Interviewer: The target is aminodeoxychorismate lyase from Xylariales.

Its sequence is: MYNRYLVQADICRIHHIQYTMDDFRIFTSIRYDPSFLKVPELGYTNVGWNQNPSPFYMLDLHRDRMLRAAIHWQWSDAITLISGDEGLKYLHEFLQNITIGVGSSPHRIMLSLARDGTLDYQISPLPETHLVNLLPGHLPSMDDKEKNWDQEDNKVPIQEPEYDIFLDSQKTAKSEFTHYKTTFRDVYNDARKRAQINPGDQKEVLLINNDGDVMEGSISTPYFWRDGRWVTPPIPTQYRAFEGSGGNDGTTRRWALERNLAVEEVIPANSLVDGEECWISNGLRGFIFGRVKL

The starting minibinder is: SVVIRLIGKNPTNEEYDALYEEYKRLLEKAGGADAELLDSSAEYLRANASDEQVERLRKRYETEKNPQVKQFIKKILEAKKR

Backbone model:
Amino acid sequence: MYNRYLVQADICRIHHIQYTMDDFRIFTSIRYDPSFLKVPELGYTNVGWNQNPSPFYMLDLHRDRMLRAAIHWQWSDAITLISGDEGLKYLHEFLQNITIGVGSSPHRIMLSLARDGTLDYQISPLPETHLVNLLPGHLPSMDDKEKNWDQEDNKVPIQEPEYDIFLDSQKTAKSEFTHYKTTFRDVYNDARKRAQINPGDQKEVLLINNDGDVMEGSISTPYFWRDGRWVTPPIPTQYRAFEGSGGNDGTTRRWALERNLAVEEVIPANSLVDGEECWISNGLRGFIFGRVKL
Amino acid sequence: SVVIRLIGKNPTNEEYDALYEEYKRLLEKAGGADAELLDSSAEYLRANASDEQVERLRKRYETEKNPQVKQFIKKILEAKKR
Repeated sequence: MYNRYLVQADICRIHHIQYTMDDFRIFTSIRYDPSFLKVPELGYTNVGWNQNPSPFYMLDLHRDRMLRAAIHWQWSDAITLISGDEGLKYLHEFLQNITIGVGSSPHRIMLSLARDGTLDYQISPLPETHLVNLLPGHLPSMDDKEKNWDQEDNKVPIQEPEYDIFLDSQKTAKSEFTHYKTTFRDVYNDARKRAQINPGDQKEVLLINNDGDVMEGSISTPYFWRDGRWVTPPIPTQYRAFEGSGGNDGTTRRWALERNLAVEEVIPANSLVDGEECWISNGLRGFIFGRVKL
Repeated sequence: SVVIRLIGKNPTNEEYDALYEEYKRLLEKAGGADAELLDSSAEYLRANASDEQVERLRKRYETEKNPQVKQFIKKILEAKKR
């Protein structure tokens, strides 16, 4: 029982939606996919994300993101568990142990890391995804559709939009819980409900911050074509209330930026056009082609 | 903690049914379930429905009372008729 409950009850009631609870965990979802073990023999470019072959999609970026969150909240035991090369090795061995017997098909691994350093997991199946959509060398644009590129290696094939991308009808304040990925997900779940997205729909909703700018998708990072390049909302390394667009530094987002597949730029919601083609990405599905629906 | 791991590309009817029942349970849960879990489970069930599972889903659709579950089945049936 909370020992100072009368004062905290008033604070919680006033700030109930403002993160007054202490029972959340740091959270990440990692794609397990044995097809990544074939990448060296397939001659893929743009794949320098793991020092050793691994079936765990962008594990080092997942670790870094969890570590930044643990440092922000000063979770000493969690920091000790996942810090440095030893922490990355620990996570890799942990993931190897829990995937014994999973076989060759892709799976989602959700990791949750508590304040006391307790690491829990959940595993569920994922659909197959083409390796070029997981590790693209280039994200096609309208310019590429006009050129008929038939000689380029590891380019994502020109394709029709797979996802419809909506704008949230309500703005979302930037907070440490939109910047750091945690089990406190109400703002994202509410955005999906407002957009009437049912599970398995090929739909995404973009959260819009109080400045009127695109923050991120409810489960993904968006990319839009501006002035001859892909742009994605800016995110500072540390949470700062008046900096960046307020979203989370997704693993595929960081991967794309580090490889110059995209650059950071503020994206006003009113700059989006009905029918505009775009990309979205996350650490489970990789890169998905989409279309804005206004 | 991992009821649904070990399901591969070609689930048995028992594996498919178990995932379907867990998905249905999660949809009916008050307070909502993890959107990533629901989304990935729905996509897996849609992608891996065999002809026999499609027929079983068609029968379930006729008697299903929960609107969200009924709509989910309908989407699978529509995708597989093509």

Designer: Every structure and outcome here comes from a computational model, so the effects are plausible predictions that no measurement has confirmed.

Interviewer: What happens in the first step, E43S/K75R?

Designer: The modelled interaction gets weaker. In the parent, Glu43 on helix 2 rests against target Pro127, and Lys75 on helix 4 pairs with target Asp201. Serine has less reach and arginine is bulkier, but the variant cannot be placed reliably, so the cause stays open.

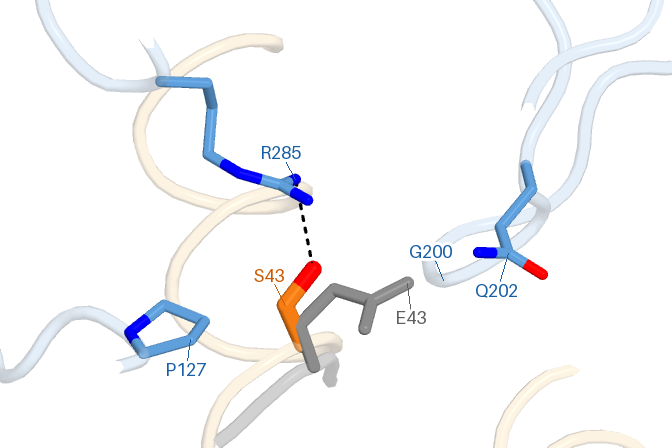
E43S beside target Pro127 and Arg285, with the old side chain gray, the new one orange and target residues blue. In every panel, a dashed line is a polar contact in that particular model; some don't hold up in repeat predictions, and the text doesn't count them.

Interviewer: And V2L/D39N?

Designer: It is predicted to impair binding greatly, leaving no dependable pose. The binder's Val2, in the N-terminal loop, has no steady contact, whereas Asp39 on helix 2 forms a salt bridge with target Arg192 and hydrogen-bonds to the target's Gly200 backbone. Losing that charge is the likelier culprit.

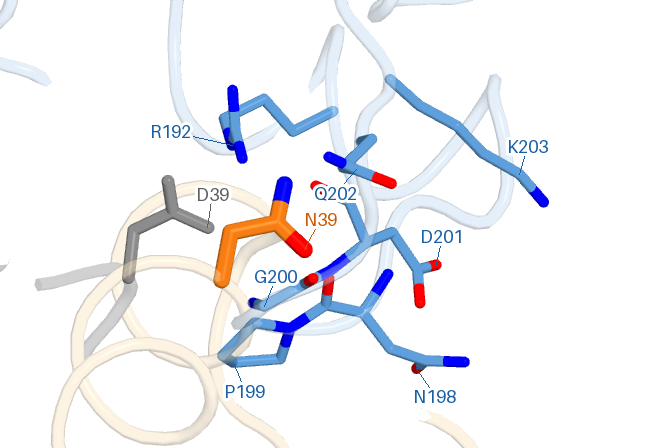
D39N overlaid on the parent's pose, near target Arg192 and Gly200.

Interviewer: How does E36L/E43Y fare?

Designer: It is a far poorer predicted binder, with uncertain placement. The parent's Glu36, on helix 2, pairs with target Arg108 and Lys181 and hydrogen-bonds to target Ser29. Leucine can satisfy none of these polar partners, though the bulky tyrosine may contribute too.

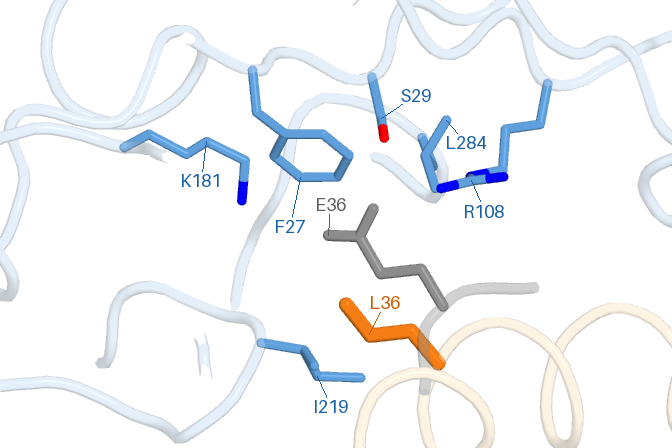
E36L overlaid on the parent's pose, among target Ser29, Arg108 and Lys181.

Interviewer: What about K9P/E43L?

Designer: The modelled interface improves, and this becomes the parent. The binder's loop gives up the salt bridge from Lys9 to target Glu128, which proline only grazes. However, Leu43 lies against target Gly200 and Arg285 as well as Pro127, and binder Leu19 now meets target Pro125. Broader packing may outweigh the lost charge pair.

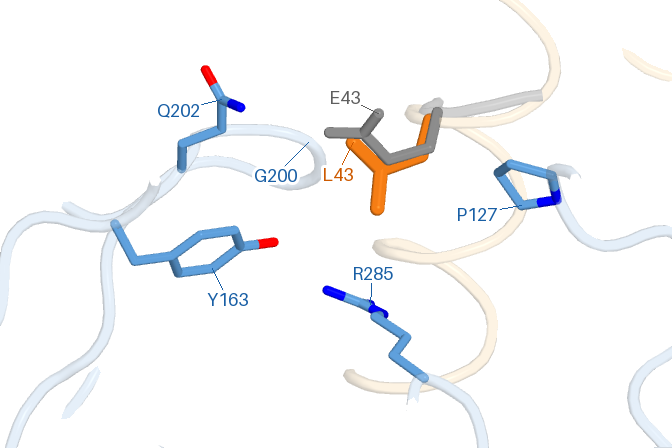
E43L with target Pro127, Gly200 and Arg285.

Interviewer: What does I4E/L38P do?

Designer: The modelled interaction gets much weaker, and no clear pose emerges. In the parent, loop residue Ile4 touches target Ser124, and Leu38 on helix 2 touches target Pro199. Glutamate puts a charge in place of a hydrocarbon, while proline may distort the helix.

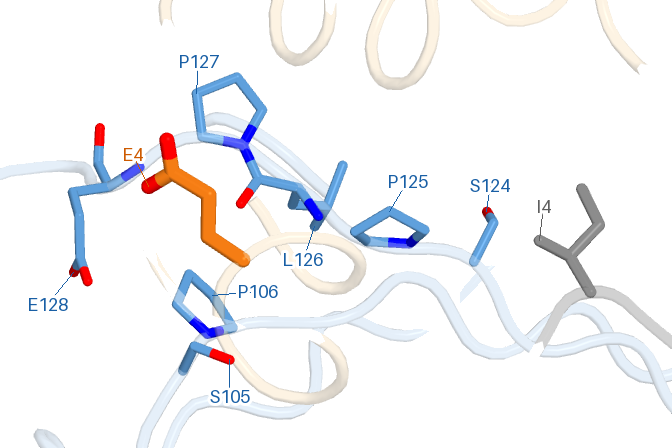
I4E overlaid on the parent's pose, near target Ser124 and Pro125.

Interviewer: And D39E/L43F?

Designer: By the score it is far inferior. The parent's Asp39 bonds to the backbone of target Gly200, which Leu43 also touches. Both substitutions keep the chemical class but add size, so crowding is plausible, although there is no trustworthy pose to confirm it.

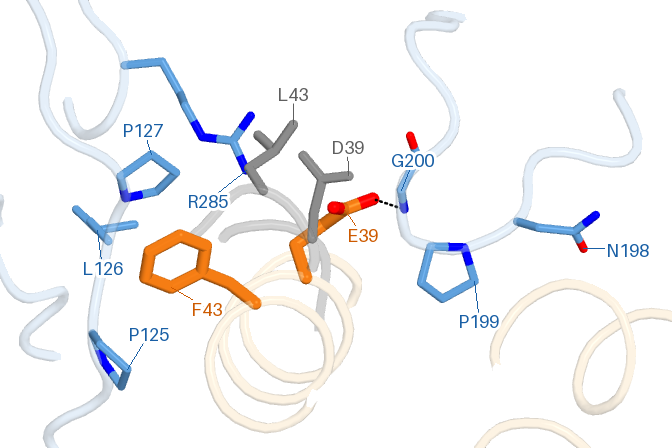
D39E/L43F near target Pro127, Gly200 and Arg285.

Interviewer: What comes of E36W/D39V?

Designer: The modelled interface deteriorates sharply, and the binder's position becomes uncertain. Two acids turn hydrophobic, presumably sacrificing the salt bridges to target Arg108 and Lys181 and the hydrogen bonds to target Ser29 and Gly200.

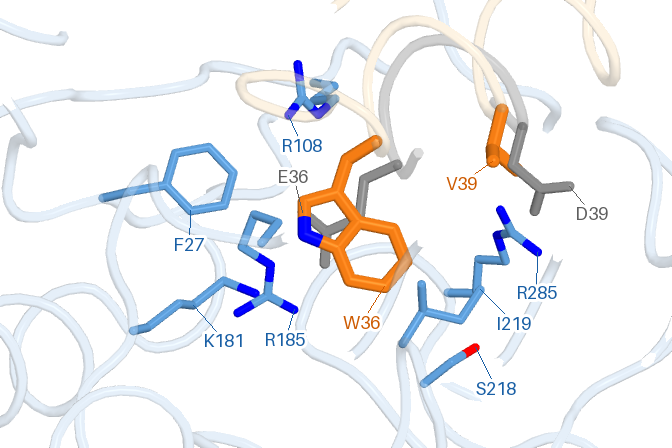
E36W/D39V overlaid on the parent's pose, near target Arg108, Lys181 and Ile219.

Interviewer: How about V3L/R46Q?

Designer: The modelled interaction gets much stronger, and both substitutions carry forward. In the binder's loop, Val3 only skims target Tyr121, whereas Leu3 settles against target Ser124. Binder Arg5 gains a hydrogen bond to the target's Ile98 backbone and contact with Val102, and binder Leu6 pairs backbones with target Gly103. Binder Glu36 loses contact with target Leu284. Position 46, on helix 2, hardly reaches the target before or after. A better-seated loop seems the explanation, but neither substitution is tested alone.

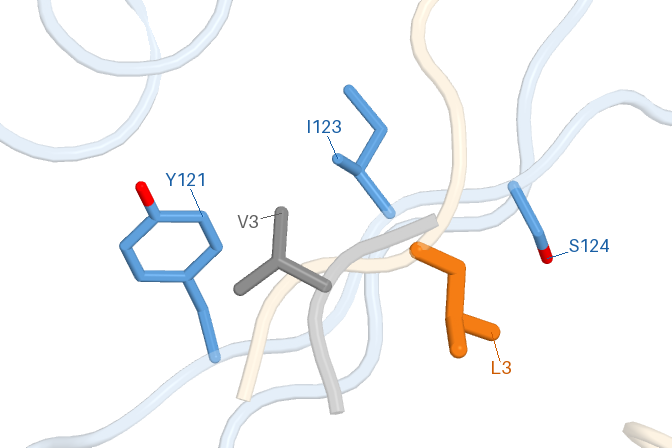
V3L beside target Tyr121, Ile123 and Ser124.

Interviewer: What happens with I4V/P9A?

Designer: It is a poorer predicted binder. The parent's Ile4 shares a backbone hydrogen bond with Ile123 in a target strand, which valine merely brushes. Binder Leu3 and Arg5 lose contacts too, although Leu6 and Ile7 gain some, and position 9 stays marginal. Valine has the same backbone groups, so the side chain probably influences how the loop lies.

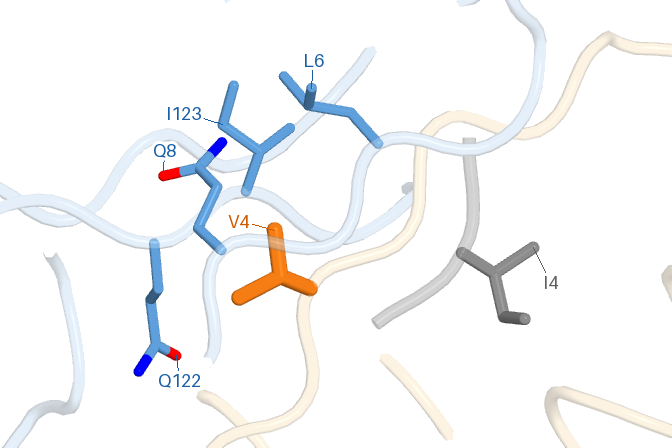
I4V near target Gln122 and Ile123, with the parent overlaid on the new pose.

Interviewer: And I4V/I7L?

Designer: This is predicted to impair binding severely. Binder Val4 trades the backbone bond to target Ile123 for contact with Ser124. Further along the loop, Ile7's bond to target Gly103 gives way to Leu7 bonding with target Ser105 and His107 and touching Pro125. Binder Val2, Leu3 and Arg5 lose packing, suggesting that the new contacts come at their neighbours' expense.

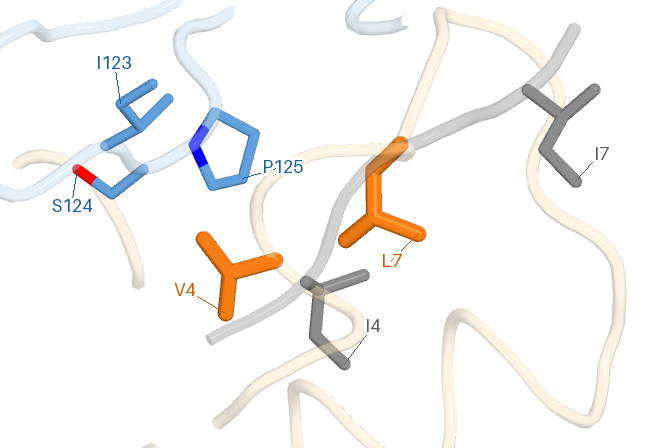
I4V/I7L near target Ile123, Ser124 and Pro125, with the parent overlaid on the new pose.

Interviewer: What does L6A/I7L give?

Designer: A much weaker modelled interaction. The parent's Leu6 rests on target His107 and Pro125, and its backbone bonds to Gly103 and His107. Alanine touches target Val102 and His107 without those bonds, and binder Leu7 also lets go of Gly103. The larger side chain at position 6 may hold the loop in place.

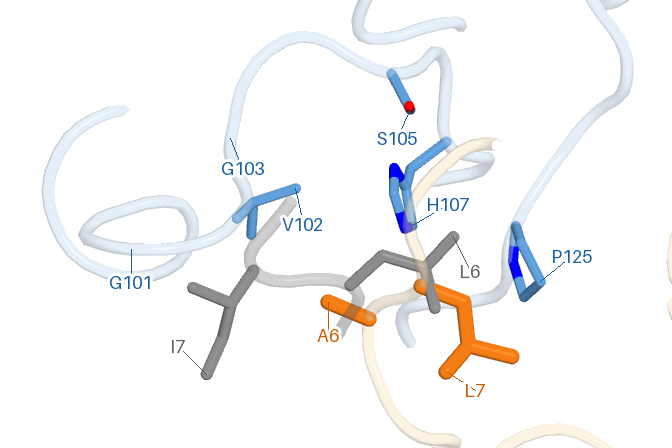
L6A/I7L among target Val102, Gly103, His107 and Pro125.

Interviewer: How does I7L/P9A compare with the parent?

Designer: It is inferior by the score. Binder Leu7 makes only glancing contacts and lacks the bond to target Gly103, while Ala9 has no steady partner. Binder Lys75 also loses its hydrogen bond to target Gly200. Leucine and isoleucine are the same size, so branching may matter here.

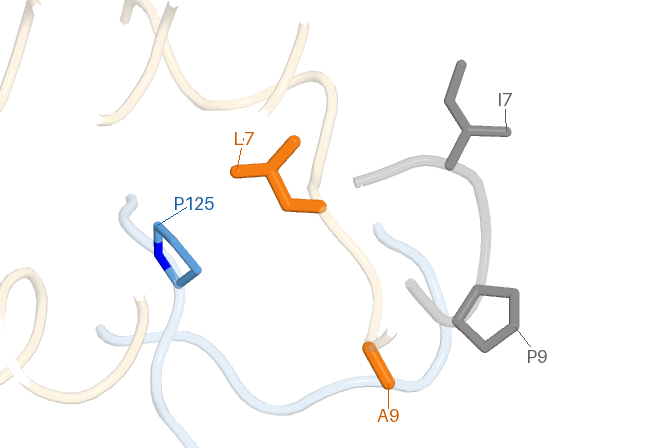
I7L/P9A with target Pro125, with the parent overlaid on the new pose.

Interviewer: And I4V/Q71D?

Designer: The modelled interface deteriorates. Binder Val4 again lacks the bond to target Ile123 and instead meets target Tyr121, which loses its hydrogen bond from binder Arg5. On helix 4, Gln71 has no steady contact and Asp71 only grazes target Asn198, so suspicion falls mainly on the valine.

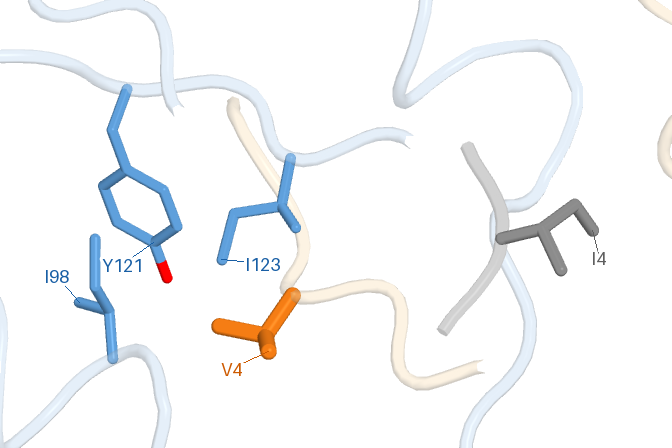
I4V near target Ile98, Tyr121 and Ile123, with the parent overlaid on the new pose.

Interviewer: What about L6A/R60A?

Designer: That pair is predicted to impair binding. Binder Ala6 touches only target Val102, and the bonds from binder Ile4 to target Ile123 and from Arg5 to target Ile98 disappear. Position 60, on helix 3, has no lasting contact either way, which points toward the loop.

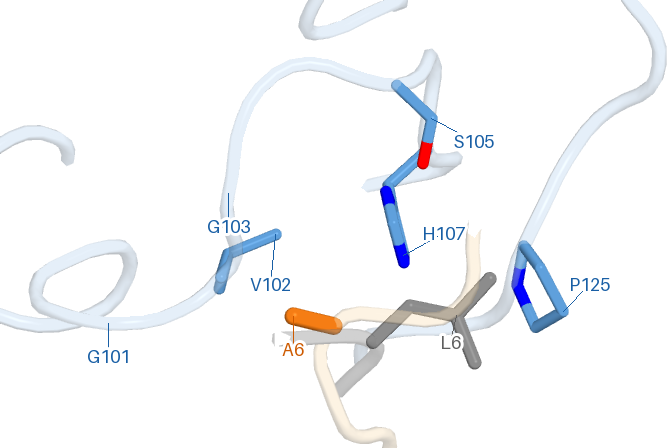
L6A beside target Val102, Gly103 and His107.

Interviewer: And L6A/R25A?

Designer: The modelled interaction gets weaker. Position 25, on helix 1, has no steady partner before or after. Binder Ala6 again touches just target Val102, and Leu3, Ile4 and Arg5 lose contacts. The recurring pattern implicates the loss of Leu6, though that substitution never appears alone.

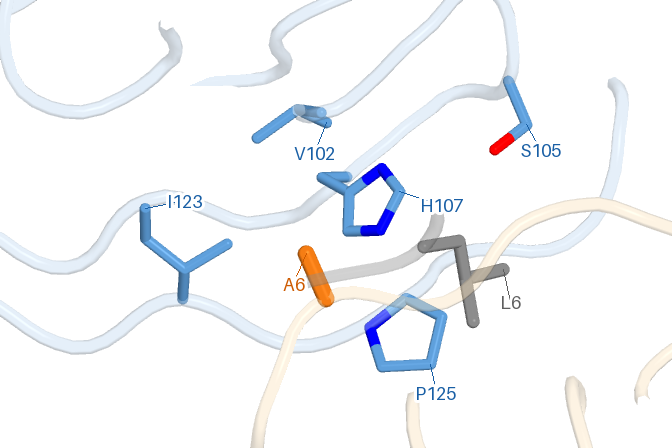
L6A with target Val102, His107 and Pro125.

Interviewer: What happens with R5I/L37W?

Designer: It is a far poorer predicted binder, and the pose shifts. Binder Ile5 cannot make arginine's side-chain hydrogen bonds to target Ile98 and Tyr121, and it takes over Ile4's backbone pairing with target Ile123. On helix 2, Leu37 scarcely reaches the target, whereas Trp37 presses on and hydrogen-bonds to target Ser124, which binder Leu3 leaves. Either substitution could push the loop out of register.

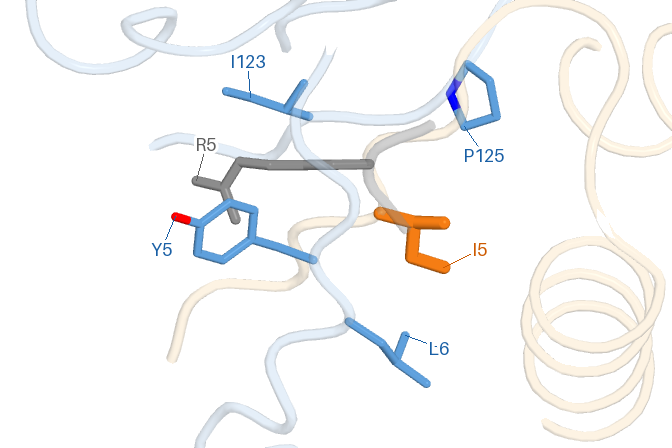
R5I near target Ile123 and Pro125, with the parent overlaid on the new pose.

Interviewer: Which design is best overall?

Designer: The one carrying V3L/K9P/E43L/R46Q, a far better predicted binder than the start, with a confidently modelled interface.

Its sequence is: SVLIRLIGPNPTNEEYDALYEEYKRLLEKAGGADAELLDSSALYLQANASDEQVERLRKRYETEKNPQVKQFIKKILEAKKR

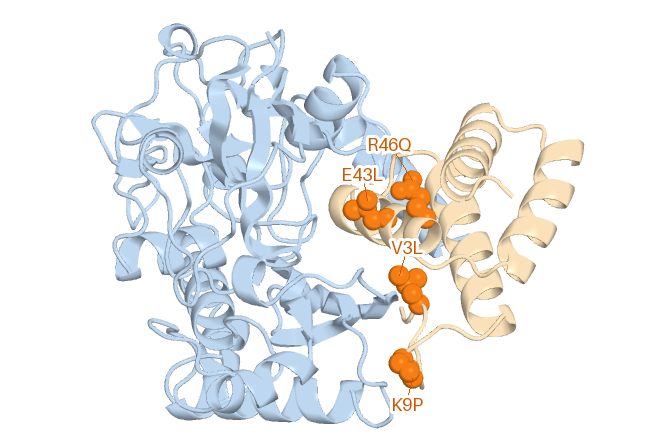
The whole final complex, with the target pale blue, the binder pale orange and the side chains changed by V3L/K9P/E43L/R46Q as orange spheres.

Interviewer: So what does this target want from a binder?

Designer: The predictions favor an N-terminal loop whose backbone pairs with target Ile123 and Gly103. That arrangement goes with hydrophobic Leu3, Ile4, Leu6 and Ile7 on the binder, plus the long hydrogen-bond donor Arg5.

They also favor matched charges: binder Asp34, Glu36 and Asp39 face target Arg108, Lys181 and Arg192 respectively, and binder Lys75 faces target Asp201. The target's prolines offer nonpolar surface, with Pro199 covered by binder Tyr23, Leu38 and Ala42, and Pro125 by binder Leu19 and Tyr44. At binder position 43, leucine is present in the best designs.

The predictions argue against neutralizing the binder's acids at 36 and 39, enlarging 39 and 43 together, putting proline at 38, or trimming and reshaping residues 4 to 7. Because every step pairs substitutions, these preferences for single positions remain inferences.